Mutating a minibinder against Arabidopsis mitochondrial acyl carrier protein 2

An acidic surface with a few exposed hydrophobic side chains poses a double problem. A binder has to cover the greasy atoms while giving the neighbouring carboxylates partners to replace the water they lose. Mitochondrial acyl carrier protein 2 from Arabidopsis thaliana presented such a site, largely helical, to an 88-residue minibinder.

Target sequence: SEEVRGSFLDKSEVTDRVLSVVKNFQKVDPSKVTPKANFQNDLGLDSLDSVEVVMALEEEFGFEIPDNEADKIQSIDLAVDFIASHPQAK

Starting binder: DGDKKLKDAFEFMKGERNLKRKGHALAKVVLDAVEDEKERKELRELFNNLSNAKLSILVQFALENEAKYGSASDFADDIVKELKRLSQ

Modelled complex:
């Protein structure tokens, strides 16, 4: 029904899609991309890279992430938790 | 072409509300114009370490001075000077 706007994506699906987005970055070693990988400490991503990752996630899931929430997304699991809790994510 | 990339970056920054996305667009144009690998790496570090307040000043500086630049190289030179001033 189109009246149900608050349907959330399955967390397992979100995880798979987030992992795929991050693995596509040239700088990133895909073997280090795990469900809990920290962007800076585990994947070697700097602040500018993290902006690119968040922008890629917005494009993948079809919604904008506010600045204050984007600043908190420092790891794969944090990205997954945020996106899975967001009813506009597609 | 660096001049087209500059124009595209200005159009993006003017239409974008998010400071960090504006800063990313600005940094990309500037870093793409720097050919020396060591200098590019040093400048990238300076961009990464800017506070939000200083990043806002840099983005505003770039937007206020848009009409002054005839080339991406001239633009990058001025932004680099301002970035270094803000990073002291």
């Amino acid at each position: 029904s189109e009246e149900v706007r608050g349907s959330f994506l399955d967390k397992s699906e979100v995880t798979d899609r987030v992992l795929s987005v991050v693995k596509n970055f040239q700088k990133v070693d895909p073997s280090k991309v795990t469900p809990k990988a920290n962007f800076q400490n585990d994947l070697g991503l700097d602040s500018l890279d993290s902006v690119e990752v968040v922008m890629a996630l917005e494009e993948e899931f079809g919604f904008e992430i506010p600045d204050n929430e984007a600043d908190k997304i420092q790891s794969i699991d944090l990205a997954v938790d945020f996106i899975a809790s967001h009813p506009q994510a597609k | 072409d660096g001049d087209k990339k500059l124009k595209d970056a200005f159009e993006f920054m003017k239409g974008e509300r998010n400071l960090k996305r504006k800063g990313h667009a600005l940094a990309k144009v500037v870093l793409d114009a720097v050919e020396d690998e060591k200098e590019r790496k040093e400048l990238r570090e300076l961009f990464n370490n800017l506070s939000n307040a200083k990043l806002s000043i840099l983005v505003q500086f770039a937007l206020e001075n848009e009409a002054k630049y005839g080339s991406a190289s001239d633009f990058a030179d001025d932004i680099v000077k301002e970035l270094k001033r803000l990073s002291q």

Target Leu48, Val51 and Met55 formed the hydrophobic patch, surrounded by target Asp46, Asp49, Glu52, Glu58, Asp67 and Asp71. Each step mutated the binder and was compared with the baseline, the best design up to that point. All structures were computer-generated, and effects on binding were predicted from them rather than measured.

1. Asn48Thr + Asn52Lys changed an asparagine that hydrogen-bonded to target Asp46 and the Leu48 backbone, and another with no steady contact. Predicted binding was about the same, so the baseline stayed. Thr48 touched both target residues without the hydrogen bonds. New salt bridges, from binder Lys52 to target Asp71 and binder Arg17 to target Glu64, may have compensated.

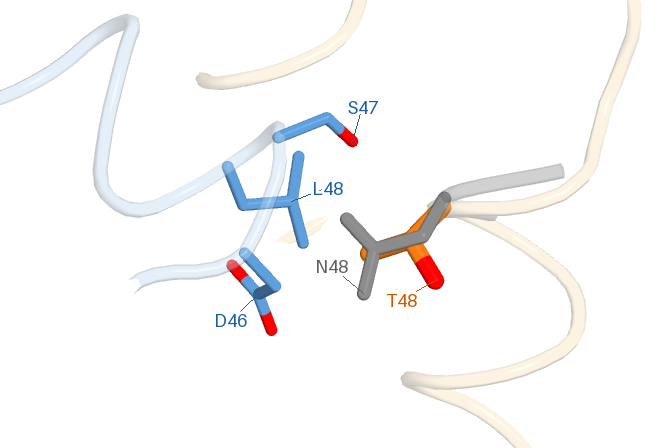
Asn48Thr is shown beside target Asp46, Ser47 and Leu48, with the old side chain gray, the new one orange and target residues blue. Here and below, any dashes link polar atoms that lie close in one sampled model; the text goes by what most predictions agree on, which may be fewer bonds.

2. In Leu19Glu + His24Tyr + Arg44Lys, the leucine had grazed target Asp67, the histidine had lain against target Leu48, Val51 and Glu52, and the arginine had paired with target Asp46 and Asp49. The variant was predicted to bind worse and was dropped. It could not be placed reliably, though adding a carboxylate near an acidic surface plausibly hurt.

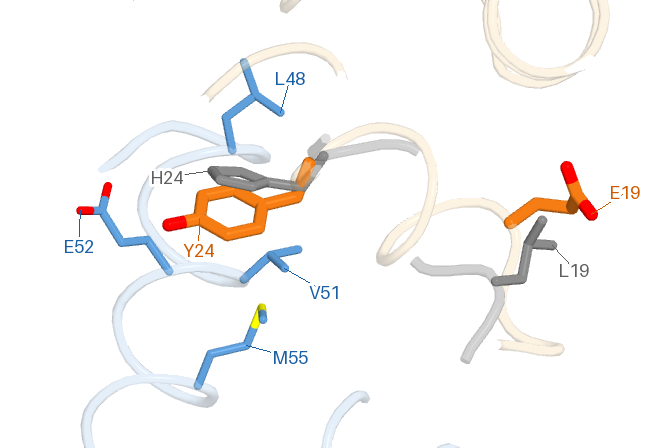
His24Tyr and Leu19Glu are shown with target Leu48, Val51, Glu52 and Met55.

3. Leu19Lys + Asn48Tyr altered the light contact with target Asp67 and the hydrogen-bonding partner of target Asp46 and Leu48. The pair was predicted to impair binding severely and was discarded. No dependable binding geometry emerged. A tyrosine ring may be too bulky so near the target backbone.

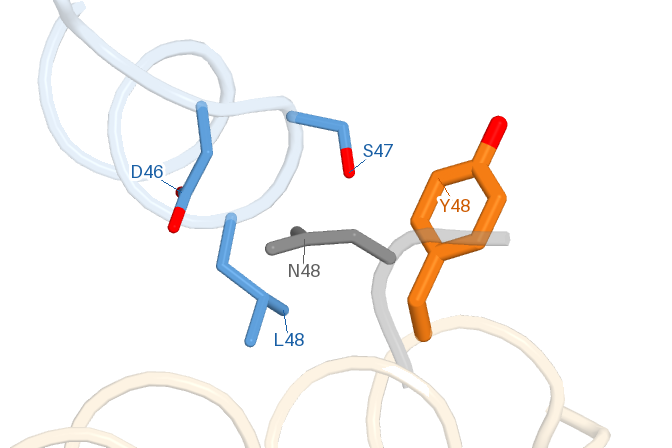
Asn48Tyr is shown with target Asp46, Ser47 and Leu48.

4. Lys20Tyr + Arg21Lys replaced two helix 2 residues that formed salt bridges to target Asp71 and Glu58, respectively. Predicted binding hardly moved, and the baseline was retained. Tyr20 only brushed target Val51 and Asp71, while Lys21 kept the Glu58 bridge, suggesting that either cation could serve there.

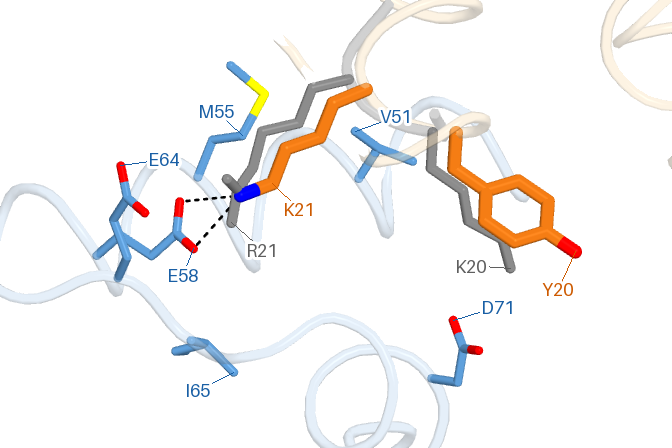
Lys20Tyr and Arg21Lys appear with target Val51, Met55, Glu58 and Asp71.

5. Asn18Tyr + Ala27Trp + Arg44Asn changed a loop residue hydrogen-bonded to target Asp67, an alanine against target Leu48, and the arginine bridging target Asp46 and Asp49. The set was predicted to destabilize the complex greatly and was not kept. With the docking uncertain, lost charge pairing and crowding by the rings were both possible causes.

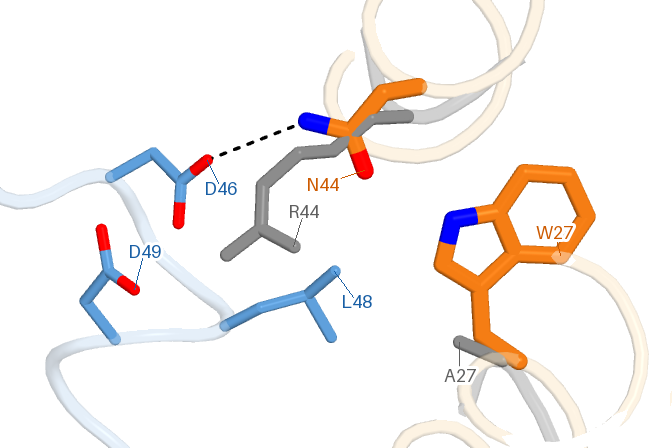
Arg44Asn and Ala27Trp appear with target Asp46, Leu48 and Asp49.

6. Arg21Leu + Arg44Lys exchanged two arginines, the first contacting target Met55 and Glu58, the second target Asp46, Leu48 and Asp49. Binding was predicted to weaken sharply, leaving the baseline in place. The model gave no trustworthy contacts, but leucine cannot pair with a glutamate, and lysine may span two aspartates less well than arginine.

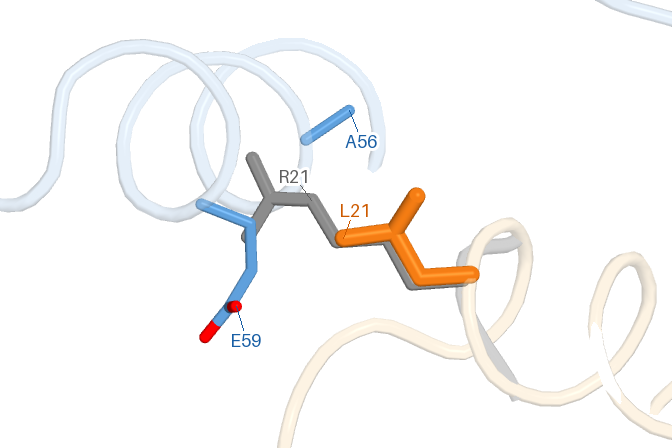
Arg21Leu is shown near target Ala56 and Glu59, with the old binder laid onto the new pose.

7. Arg21Val + His24Trp + Arg44Met replaced the same arginines and the histidine that hydrogen-bonded to target Glu52. This design was predicted to bind far worse and was set aside. Its placement was unresolved. Removing two positive charges that had met three target carboxylates probably contributed.

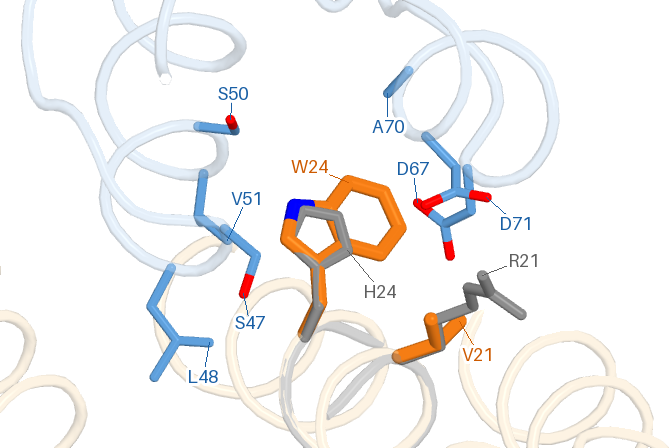
His24Trp and Arg21Val appear with target Leu48, Val51, Asp67 and Asp71.

8. Asn18Lys + Asn48Tyr changed the asparagines bonded to target Asp67 and Asp46, respectively. The mutations were predicted to weaken binding greatly and were dropped. No reliable complex was modelled. Tyr48 was shared with step 3, making it the likelier culprit, although neither step isolated it.

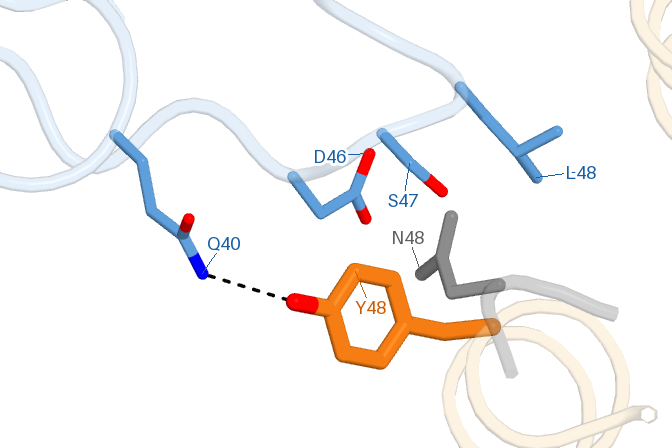
Asn48Tyr is drawn with target Gln40, Asp46, Ser47 and Leu48.

9. Arg17Lys + His24Asn + Asn48Leu altered a loop residue without a steady partner, the histidine on the hydrophobic patch, and the asparagine at target Asp46. Together they were predicted to impair binding, so the baseline held. Contacts could not be assigned confidently. Asn24 may cover too little of the patch, and a leucine side chain at binder position 48 cannot hydrogen-bond.

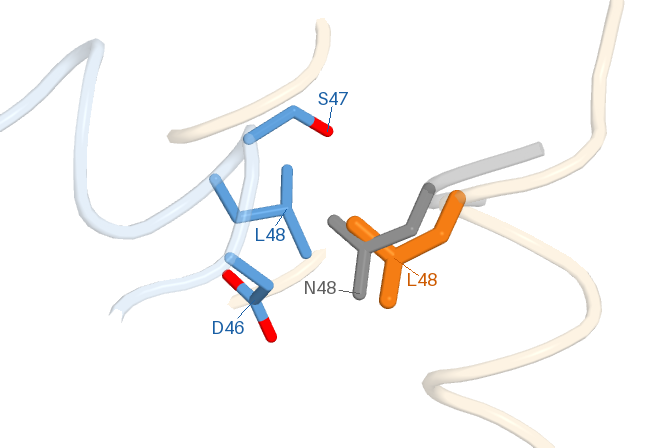
Asn48Leu is drawn with target Asp46, Ser47 and Leu48.

10. Lys7Arg + Asn18Ser changed a helix 1 lysine with no lasting contact and the asparagine touching target Asp67. The pair was predicted to improve binding and entered the baseline. Ser18 kept the hydrogen bond with less bulk, while Arg7 found no steady partner. Serine may fit this loop more easily, but the contacts did not clearly explain the gain.

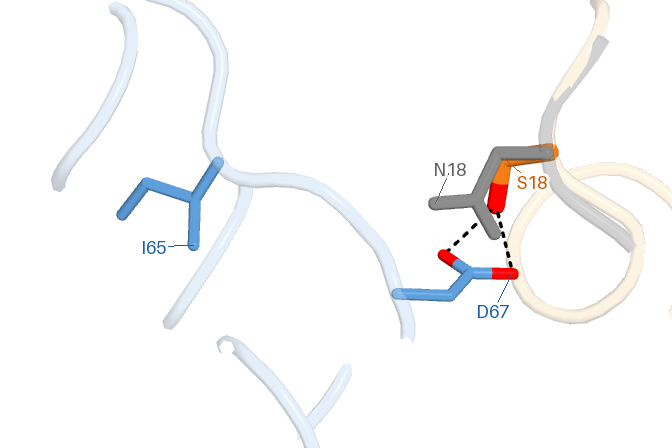
Asn18Ser is shown with target Ile65 and Asp67.

11. His24Phe + Phe47Glu + Asn48Arg replaced the hydrogen-bonding partners of target Glu52 and Asp46, along with a phenylalanine that grazed target Leu48. Predicted to bind far worse, the variant was discarded. It had no well-defined placement. Likely liabilities included a ring unable to donate a hydrogen bond, added negative charge and extra bulk at binder position 48.

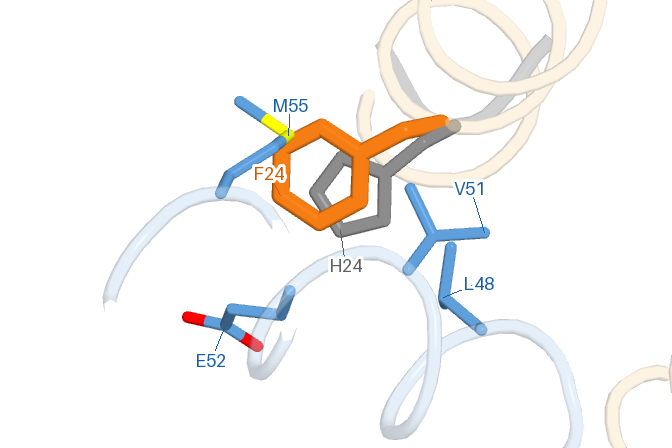
His24Phe appears with target Leu48, Val51, Glu52 and Met55.

12. Arg21Lys + His24Tyr + Arg40Lys changed the arginine at target Met55 and Glu58, the histidine over target Leu48, Val51 and Glu52, and an arginine without steady contacts. The combination was predicted to strengthen binding greatly and became the baseline. Lys21 kept both partners. Tyr24 preserved the Glu52 hydrogen bond and also reached target Met55, perhaps covering the patch better. Both mutations had appeared without a gain in steps 2 or 4, so context apparently mattered.

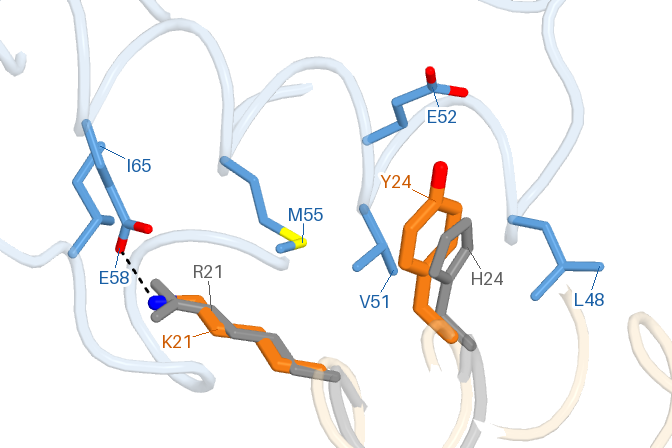
His24Tyr and Arg21Lys appear with target Leu48, Val51, Glu52, Met55 and Glu58.

13. Lys20Arg + Lys21Arg lengthened the cations paired with target Asp71 and Glu58. The complex was predicted to be about as stable, and the lysines stayed. Arg20 now bridged target Glu58 and Asp67, and Arg21 target Glu58 and Glu64. Possibly offsetting this, binder Glu16 approached the like-charged target Glu64, and binder Tyr24 lost touch with target Leu48.

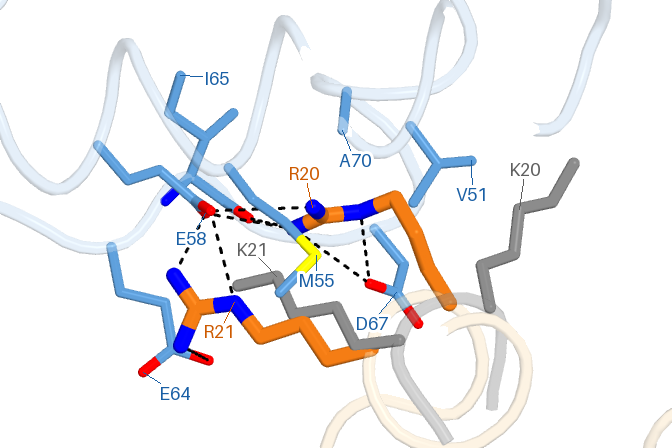
Lys20Arg and Lys21Arg are drawn with target Met55, Glu58, Glu64 and Asp67.

14. Tyr24Ile + Asn48His replaced the ring bonded to target Glu52 and the amide bonded to target Asp46 and the Leu48 backbone. The pair was predicted to destabilize the complex severely and was rejected. No convincing arrangement emerged. Isoleucine lacks a polar group for Glu52, and histidine may not reproduce the amide's geometry.

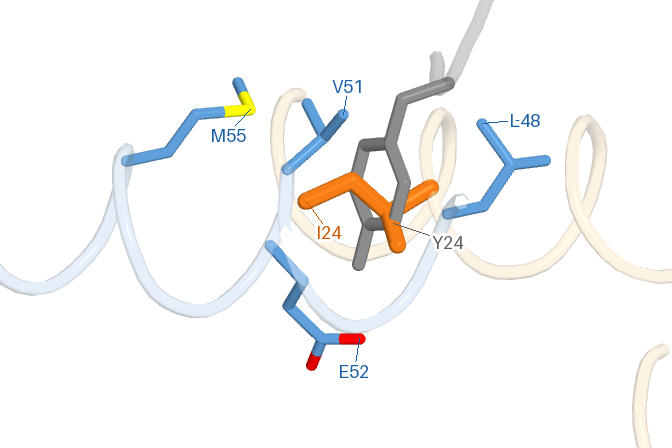
Tyr24Ile is shown with target Leu48, Val51, Glu52 and Met55.

15. Tyr24His + Lys28Met returned histidine to the position over the hydrophobic patch and replaced a lysine with no steady contact. This design was predicted to bind better and became the baseline. His24 kept all of tyrosine's partners, including target Met55, while Met28 lightly touched target Leu48 and Glu52. Methionine may have extended the hydrophobic cover, but its contribution was not isolated.

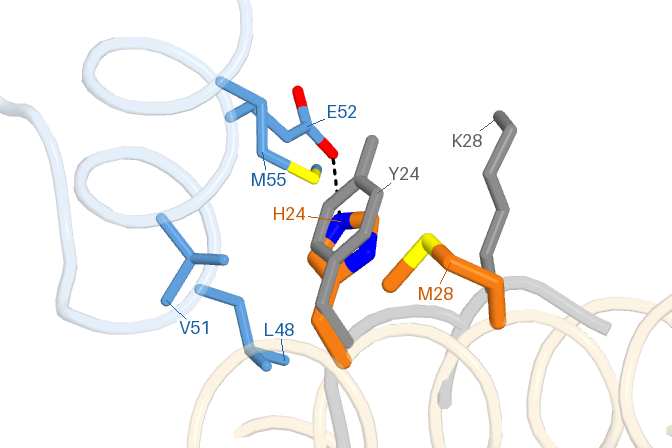
Tyr24His and Lys28Met are shown with target Leu48, Val51, Glu52 and Met55.

16. Arg17Lys + Lys20His + Lys21Phe changed the unpartnered loop arginine and the lysines bridging target Asp71 and Glu58. The set was predicted to impair binding greatly and was dropped. Lys17 paired with target Glu64, His20 hydrogen-bonded to target Asp71, and Phe21 lay against target Val51, Val54, Met55 and Glu58. The added packing probably could not repay two lost salt bridges, especially with a nonpolar ring against Glu58.

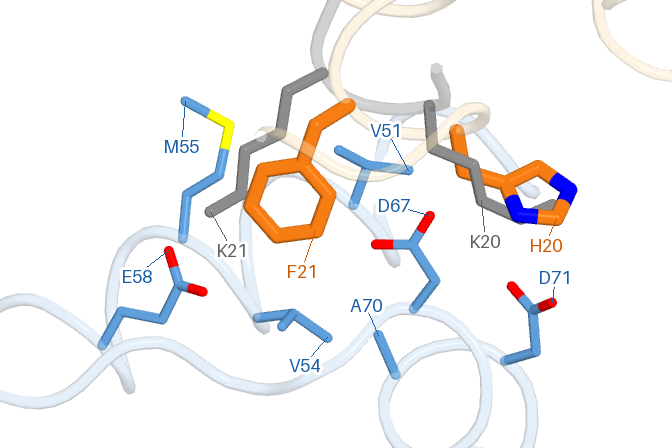
Lys21Phe and Lys20His appear with target Val51, Val54, Met55, Glu58 and Asp71.

17. Leu55Trp + Glu64Asp changed two residues of binder helix 4, neither in steady contact with the target. Predicted binding was essentially unchanged, and the baseline stood. Binder Trp55 and Phe47 gained contact with target Leu48, but binder Asn48 traded its hydrogen bond to target Asp46 for one to target Ser47. These effects may have cancelled.

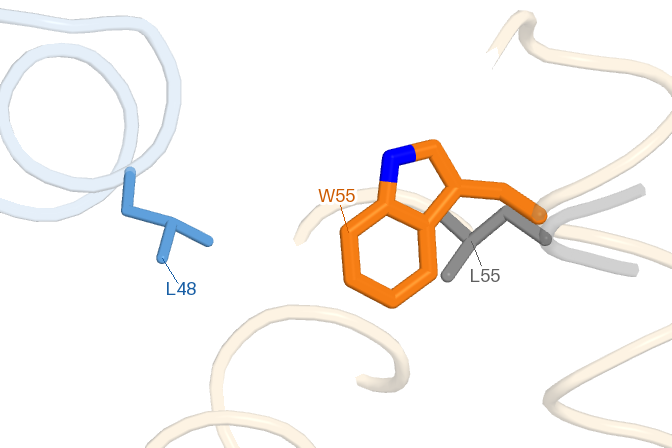
Leu55Trp is shown with target Leu48.

The best design came from step 15 and was predicted to bind far better than the start. It carried Lys7Arg + Asn18Ser + Arg21Lys + Lys28Met + Arg40Lys.

Final binder: DGDKKLRDAFEFMKGERSLKKKGHALAMVVLDAVEDEKEKKELRELFNNLSNAKLSILVQFALENEAKYGSASDFADDIVKELKRLSQ

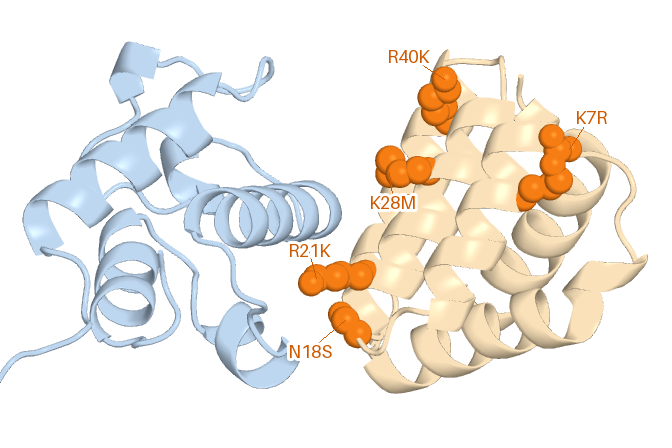
The final complex is shown with the target pale blue, the binder pale orange and side chains that differ from the start as orange spheres.

Against this target, the predictions favored a polar ring flanked by positive charges. Histidine or tyrosine at binder position 24 covered the hydrophobic patch while hydrogen-bonding to target Glu52, with binder Ala27 against target Leu48. Position 21 suited lysine or arginine for target Glu58, and binder Arg44 served target Asp46 and Asp49. Binder Lys20 paired with target Asp71 but seemed more replaceable. Compact polar side chains suited the edges, with binder Ser18 at target Asp67 and binder Asn48 at target Asp46 and the nearby backbone.

The predictions disfavored designs with a nonpolar side chain at binder position 21 or 24, a bulkier one at 48, a replacement for Arg44, or a new carboxylate near the interface. Because mutations always came in groups, these preferences remain inferences from recurring patterns.